The target was a cupin domain-containing protein from Aurantimonadaceae.

Target sequence: MKASLSDVLARLLKPSPDSEPADGAEAFAHGSMSLRGCLPKAGHPQTLDQDAIYLVATGHCELMQADDTTALKAGDAVFVRAGAEHRFETTSEDFSAWLVLWGPAGGEAPALPPSVFAAIDA

Starting nanobody, numbered sequentially along the chain: QVQLVESGGGLVQAGGSLRLSCAASGRLSRGSLVGWFRQAPGKEREIVGAILGIADATYYADSVRGRVTISRDYAQNTVYLQMNSLKPEDTAVYYCAARTERRRYLSVSPGEFDYWGQGTQVTVSS

Predicted structure:
């Protein structure tokens, strides 16, 4: 199944002001995975219920997570862990992204730490 | 600040075609929303269609869907409205409008547009 960014974003153009505001729309989903096209707004802290990837489609931004700032431009991808607060800043006027969400609510369980036997074998 | 100037209006026979142009002076970024509206005598101004510079996403009103195409020439800073299969009910003054600031609320209602042209008359004869 194919999605085009223009088709997904066109659904955000509405003829009436009494529609609820939206900064994205779902393109398609399969199982726990969904793909959305987004126009993220700068300055708004947010969290997602699932693990996610933003794929920058156009423009550029800065993504703030805790104390870290990551510069992103078209063609870049960034992982955001389920429940992690993040905020877009310094977005260009043409900034848009794909957003892929997947997995269980609350995210995947953390990987187990390496075995103590791995340290001995070394 | 943006100034918008429409051109290309005129008299056309039913079934004919016409291309309207909206030339902008001033900044229309790729994040800008540009709309074409029309107003027939005694009626309220209504959306015809709009284009968002991001991915050239377009919207068309049901009354014109399939008969119009909006396109944008970034080098000329101009937005076009191609109208085909024109009908007498398409007779109206056509306005170009723009919203230059990106907002959380993405709507094509007239109140969402900050800049307006003075309009160009389109008359479709039977």
């Amino acid at each position: 199944m194919k999605a085009s960014l223009s088709d997904v974003l066109a659904r955000l153009l509405k003829p009436s002001p009494d529609s609820e505001p939206a900064d994205g729309a779902e393109a398609f989903a399969h199982g726990s995975m969904s793909l959305r096209g987004c126009l993220p707004k700068a300055g708004h802290p947010q969290t997602l219920d699932q693990d996610a990837i933003y794929l920058v489609a156009t423009g550029h931004c800065e993504l703030m997570q805790a104390d870290d700032t990551t510069a992103l431009k078209a063609g870049d991808a960034v992982f955001v862990r389920a429940g992690a607060e993040h905020r877009f800043e310094t977005t260009s006027e043409d900034f848009s992204a794909w957003l892929v969400l997947w997995g269980p609510a609350g995210g995947e369980a953390p990987a187990l730490p390496p075995s103590v036997f791995a340290a001995i074998d070394a | 600040q943006v100034q918008l100037v429409e051109s290309g209006g005129g008299l056309v026979q039913a079934g004919g075609s016409l291309r309207l142009s909206c030339a902008a002076s001033g900044r229309l970024s790729r994040g800008s929303l540009v709309g074409w509206f029309r107003q027939a005598p005694g009626k309220e101004r209504e959306i015809v269609g709009a284009i968002l510079g991001i991915a050239d996403a377009t919207y068309y009103a049901d009354s014109v869907r399939g008969r119009v195409t909006i396109s944008r020439d970034y080098a000329q800073n101009t937005v076009y409205l191609q109208m085909n299969s024109l009908k007498p009910e398409d007779t109206a003054v056509y306005y170009c409008a723009a919203r230059t600031e990106r907002r959380r609320y993405l709507s094509v209602s007239p109140g969402e547009f900050d800049y307006w042209g003075q309009g160009t008359q389109v008359t479709v004869s039977s």

All structures and binding outcomes below were computed from models of the complex, and none was measured.

The first trial changed binder leucine 33 to alanine, leucine 52 to asparagine and tyrosine 59 to phenylalanine. Leu33 lay against target Leu13, Leu52 grazed target Leu39, and Tyr59 met target Leu13 and Pro15. The combination was predicted to be very harmful, and the starting design remained the incumbent. No reliable pose emerged; losing the leucines may have weakened a hydrophobic patch.

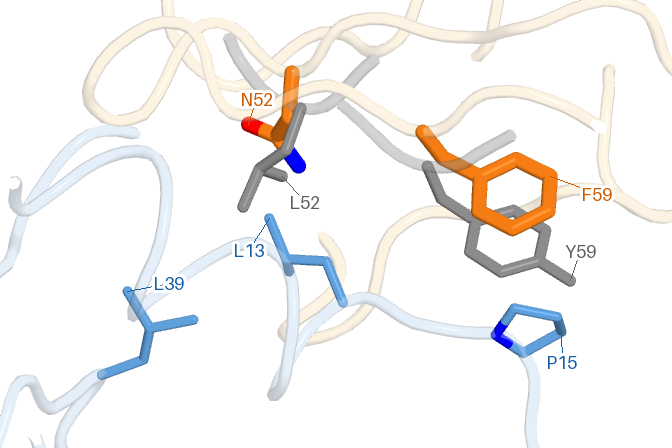
Tyrosine 59 to phenylalanine and leucine 52 to asparagine near target Leu13, Pro15 and Leu39, with old side chains gray, new ones orange and target residues blue. Each close-up shows one of several predicted models, with close polar atoms joined by dashes; some don't hold up in repeat predictions, and the text doesn't count them.

The second trial combined binder leucine 52 to valine, tyrosine 59 to phenylalanine and alanine 55 to leucine. Ala55 sat against Leu5 and Ser6 of the target's helix. These substitutions were also predicted to be very harmful and were dropped. The nanobody could not be placed reliably. Crowding at the helix was one possible cause, although both trials also removed the Tyr59 hydroxyl.

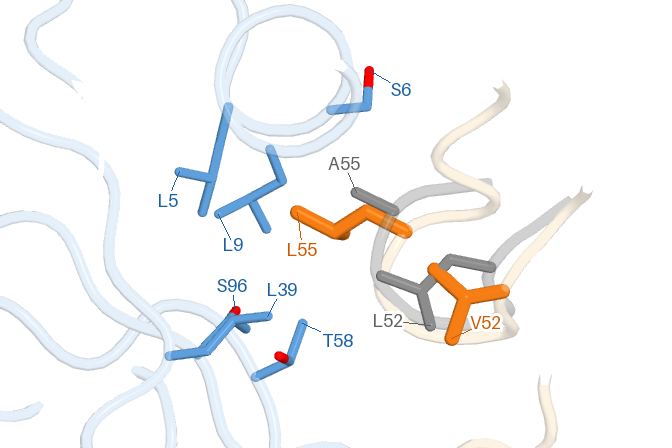
Alanine 55 to leucine and leucine 52 to valine near target Leu5, Ser6, Leu9 and Leu39.

The third trial changed arginine 30, a CDR1 residue in marginal contact with target Asp94, to lysine. Predicted to be harmless but of no benefit, it was not kept. Lysine lay closer against Asp94 and preserved the positive charge, which may explain the unchanged result.

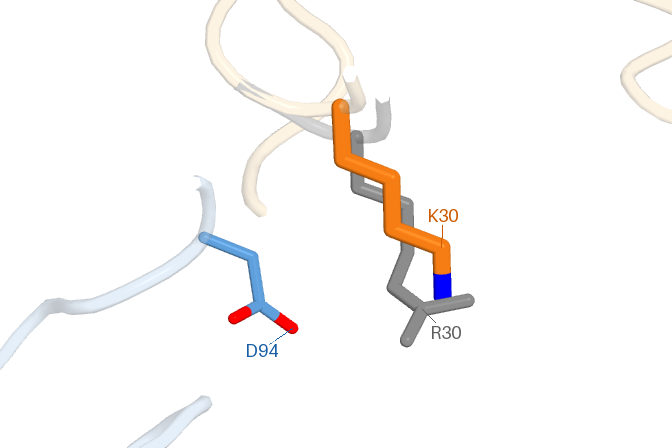
Arginine 30 to lysine beside target Asp94.

The fourth trial changed binder threonine 58 to valine and arginine 104 to alanine. Thr58 brushed target Ala10 and Leu13, while Arg104 brushed target Pro21, Ala22 and Lys41. The pair was predicted to be helpful and became the incumbent. Val58 stayed peripheral, whereas Ala104 settled against Lys41. Removing a positive charge beside that lysine plausibly helped, but neither substitution was tested alone.

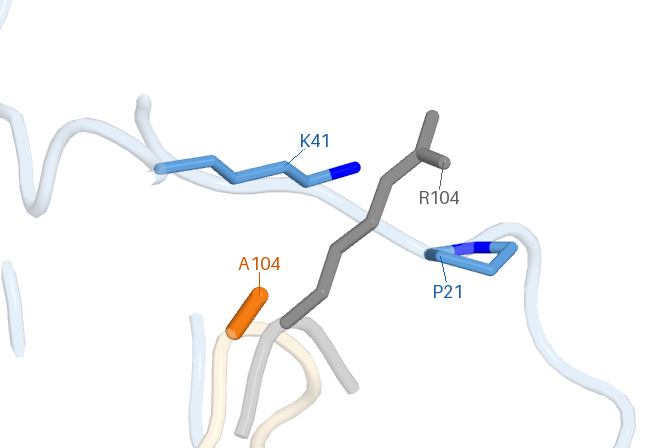
Arginine 104 to alanine near target Pro21 and Lys41.

The fifth trial changed binder isoleucine 54 to valine, tyrosine 59 to aspartate and valine 108 to lysine. Ile54 contacted target Leu39 and Asp94, and Tyr59 covered target Leu13 and Pro15. Val108 lay along target Leu13 to Pro15, with a backbone hydrogen bond to Lys14. The set was predicted to be very harmful and was discarded. Val54 kept its partners, but Asp59 only grazed target Ala10, Lys108 had no stable contact, and neighboring CDR3 contacts disappeared. Charges probably suited the nonpolar surface of Leu13 and Pro15 poorly.

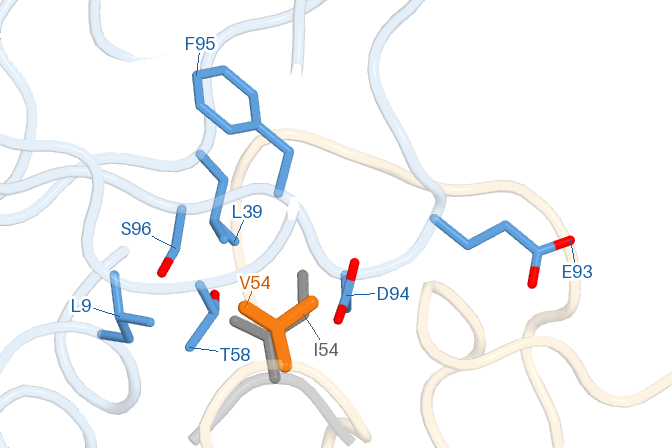
Isoleucine 54 to valine near target Leu9, Leu39 and Asp94.

The sixth trial changed binder alanine 55 to glycine, aspartate 56 to serine and tyrosine 105 to methionine. Ala55 contacted target Leu5 and Ser6, Asp56 skimmed Ser6, and Tyr105 rested on target Pro17 and Pro21. Together they were predicted to be severely harmful, leaving the incumbent in place. No dependable pose was available to show which loss mattered.

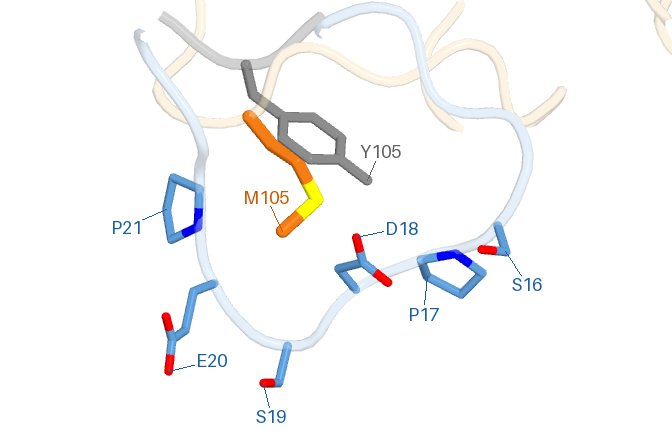
Tyrosine 105 to methionine beside target Ser16 through Pro21.

The seventh trial returned binder valine 58, still at the edge of target Ala10 and Leu13, to threonine, and changed alanine 104, against target Lys41, to glycine. This pair was predicted to be harmful and was not retained. Thr58 remained peripheral, Gly104 only brushed target Ala22 and Asp23, and binder Val108 lost its packing against target Lys14. Glycine may have loosened CDR3 as well as giving up the Lys41 contact.

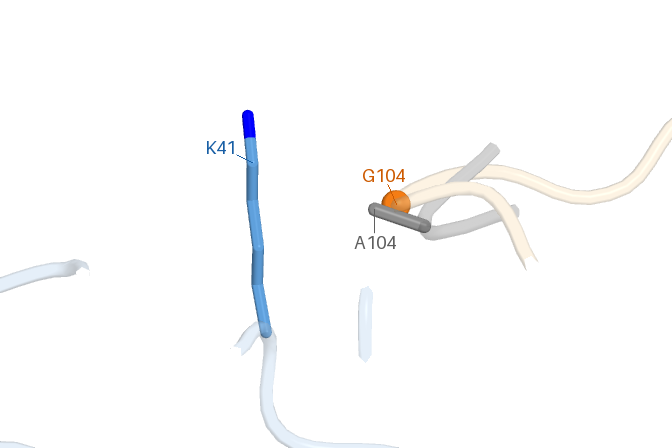
Alanine 104 to glycine beside target Lys41.

The eighth trial changed binder serine 29, which touched and hydrogen-bonded to target Glu93, to proline. The substitution was predicted to be helpful and was carried forward. Pro29 only skimmed Glu93 and some CDR3 contacts lapsed, but binder Arg30 gained a salt bridge to target Asp94. Proline may have stiffened CDR1 in a shape that suited this acidic loop.

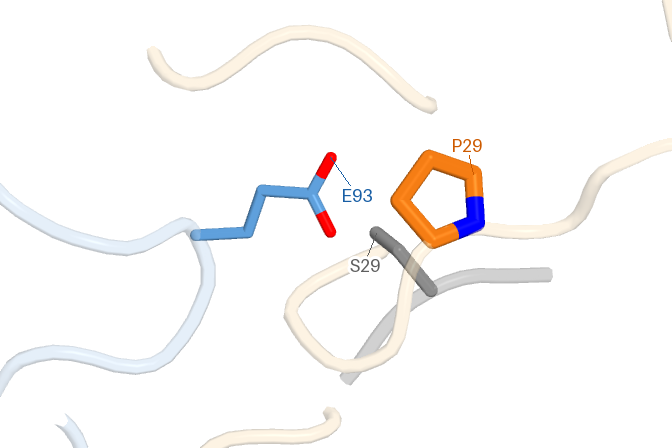
Serine 29 to proline beside target Glu93.

The ninth trial changed binder serine 109, which grazed target Pro15, to alanine. It was predicted to be harmless, with no gain to displace the incumbent. Ala109 met target Pro17 and binder Tyr105 reached target Ser19, but these contacts apparently added little.

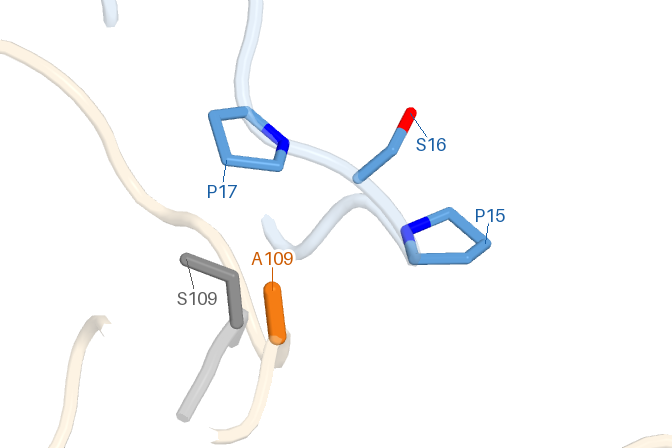
Serine 109 to alanine near target Pro15, Ser16 and Pro17.

The tenth trial combined binder arginine 30 to lysine, valine 58 to threonine and serine 109 to alanine. Arg30 was salt-bridged to target Asp94, and the other two lay at the margin near target Ala10, Leu13 and Pro15. The combination was predicted to be helpful, and all three were kept. Lys30 lay against Asp94 without the bridge in this model, Thr58 stayed marginal, Ala109 met target Pro17, and binder Ile54 gained target Leu9. The contacts did not clearly explain the gain, since Lys30 and Ala109 had each been neutral alone. Val58, however, appeared dispensable, pointing to position 104 in the fourth and seventh trials.

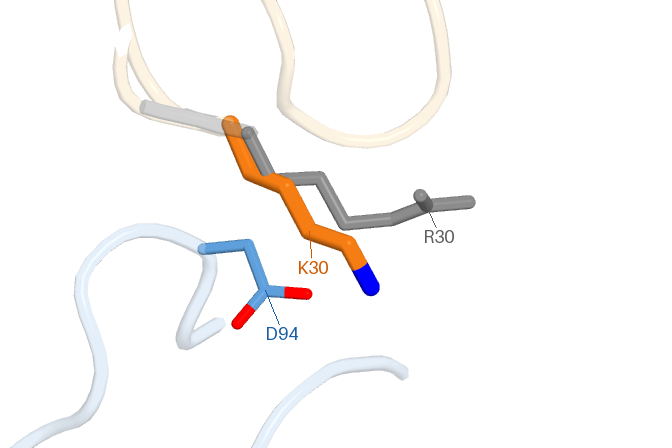
Arginine 30 to lysine next to target Asp94.

The eleventh trial changed binder glycine 31, in faint contact with target Glu93, to serine. This small addition was predicted to be very harmful and was rejected. Ser31 pressed against Glu93, while binder Pro29 lost Glu93 and binder Ile54 lost target Leu9. The loop probably needed glycine's small size or backbone freedom.

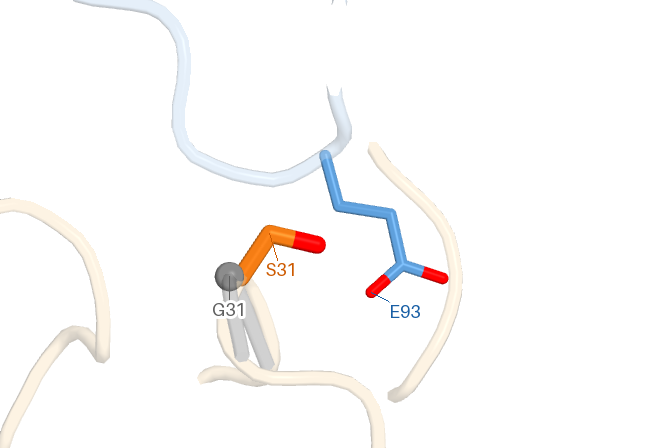
Glycine 31 to serine beside target Glu93.

The twelfth trial changed leucine 106 in CDR3 to tyrosine. Leu106 contacted target Leu12 and Leu13 and made a backbone hydrogen bond to target Lys14. Tyrosine was predicted to be helpful, giving a new incumbent. It kept Leu13 and Lys14 and added a backbone hydrogen bond to Leu12. Binder Leu52, Ala104 and Tyr105 gained contact with target Leu13, Lys41 and Leu12, respectively, although binder Ile54 lost Leu9 and Ala109 lost Pro17. The larger ring seemed to seat CDR3 better along the target backbone.

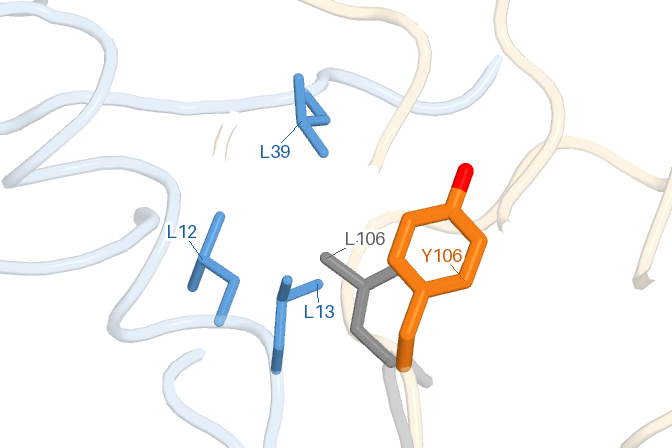
Leucine 106 to tyrosine near target Leu12, Leu13 and Leu39.

The thirteenth trial changed binder tyrosine 105, then against target Leu12 and Glu20, to proline. The change was predicted to be harmless, though no improvement, and was not adopted. Pro105 merely brushed target Pro21, and several of the previous trial's gains disappeared. In possible compensation, binder Tyr106 packed against Leu12 and binder Ser107 hydrogen-bonded to the backbone of target Lys14.

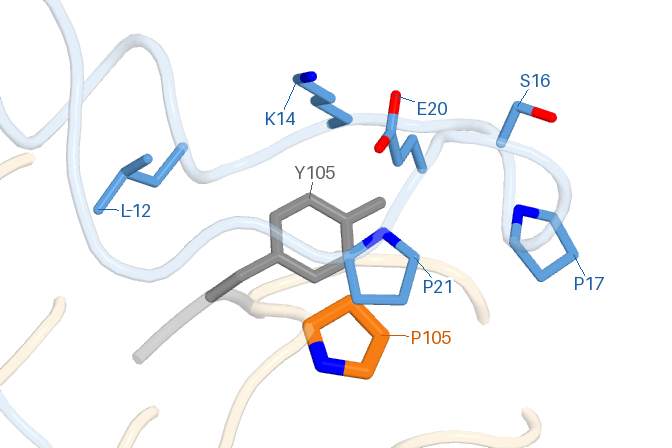
Tyrosine 105 to proline near target Leu12, Glu20 and Pro21.

The fourteenth trial changed alanine 55 to arginine and alanine 57 to valine in CDR2. Ala55 faced target Leu5 and Ser6, and Ala57 faced Ser6, Leu9 and Ala10. The pair was predicted to be harmful, so the incumbent stood. Arg55 hydrogen-bonded to Ser6 and reached target Thr58, and Val57 added target Leu13. However, binder Ala104 lost target Lys41, and binder Arg103 came close to that like charge. Extra bulk at the helix may have shifted the nanobody unfavorably.

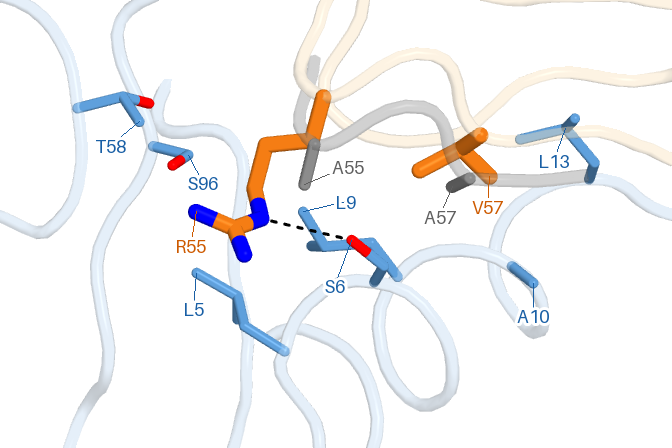
Alanine 55 to arginine and alanine 57 to valine near target Leu5, Ser6, Leu9 and Ala10.

The fifteenth trial changed binder leucine 52, against target Leu13, to tyrosine, and tyrosine 105, against target Leu12 and Glu20, to lysine. These substitutions were predicted to be very harmful and were set aside. No credible pose resulted. Because position 105 had tolerated proline, crowding at 52 was a plausible cause, though the new charge could not be excluded.

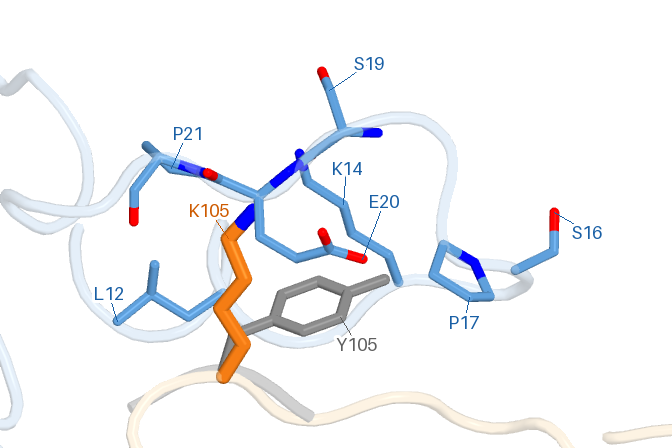
Tyrosine 105 to lysine near target Leu12, Lys14 and Glu20, with the variant overlaid on the earlier design's pose.

The sixteenth trial returned binder alanine 104 to arginine and tyrosine 106 to leucine. Ala104 touched target Lys41, while Tyr106 touched target Leu13 and bonded to the backbone of Leu12 and Lys14. The reversion was predicted to be harmful and was not kept. Arg104 lay against target Pro21 and Lys41, Leu106 lacked the hydrogen bond to Leu12, and binder Leu52 and Tyr105 lost their packing. Charge repulsion and poorer CDR3 seating may both have contributed.

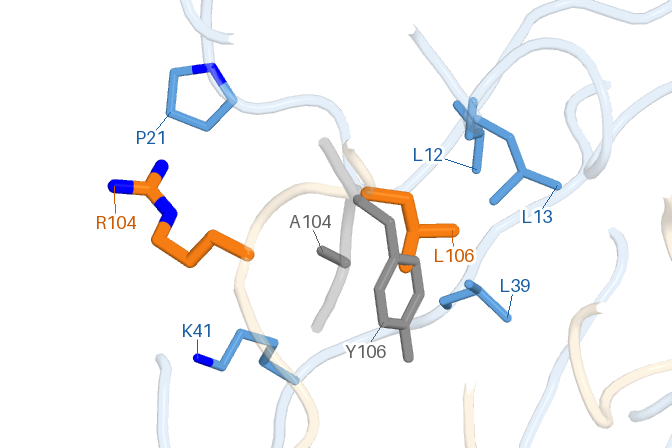
Alanine 104 to arginine and tyrosine 106 to leucine near target Leu12, Leu13, Pro21 and Lys41.

The best design came from the twelfth trial and was predicted to bind far better than the start, with a confidently modeled interface. It differed by Pro29, Lys30, Ala104, Tyr106 and Ala109.

Final sequence: QVQLVESGGGLVQAGGSLRLSCAASGRLPKGSLVGWFRQAPGKEREIVGAILGIADATYYADSVRGRVTISRDYAQNTVYLQMNSLKPEDTAVYYCAARTERRAYYSVAPGEFDYWGQGTQVTVSS

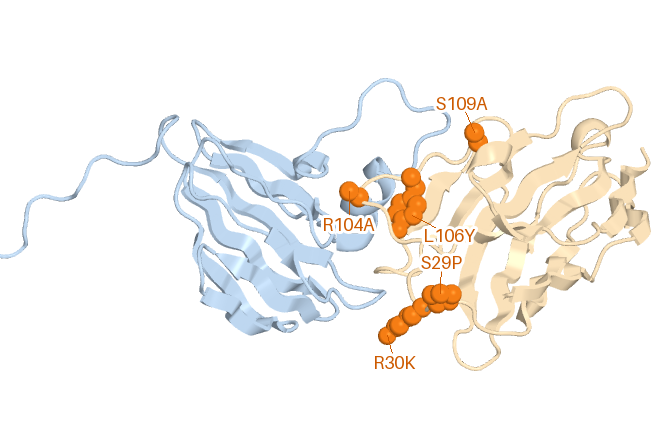
The final complex, with the target pale blue, the binder pale orange and side chains differing from the start as orange spheres.

Overall, the predictions favored hydrophobic and aromatic cover for target Leu13 and Pro15, supplied by binder Leu33, Leu52, Tyr59, Tyr106 and Val108, with CDR3 backbone bonds to target Leu12 and Lys14. They favored alanines at binder 55 and 57 against the target helix, and a small, uncharged Ala104 beside target Lys41. At target Glu93 and Asp94, they favored Pro29 and Gly31 alongside the positive Arg27 and Lys30, both salt-bridged in the final model. Binder Ile54 and Arg102 contacted target Leu39, and Arg102, which was never varied, also bonded to the backbone of target Pro40 and Phe95. Binder positions 58, 105 and 109 tolerated some change. The predictions disfavored serine at 31 and, on evidence from combined substitutions only, charges at 59 or 108, bulk at 55 or 57, replacement of Leu52, and arginine or glycine at 104.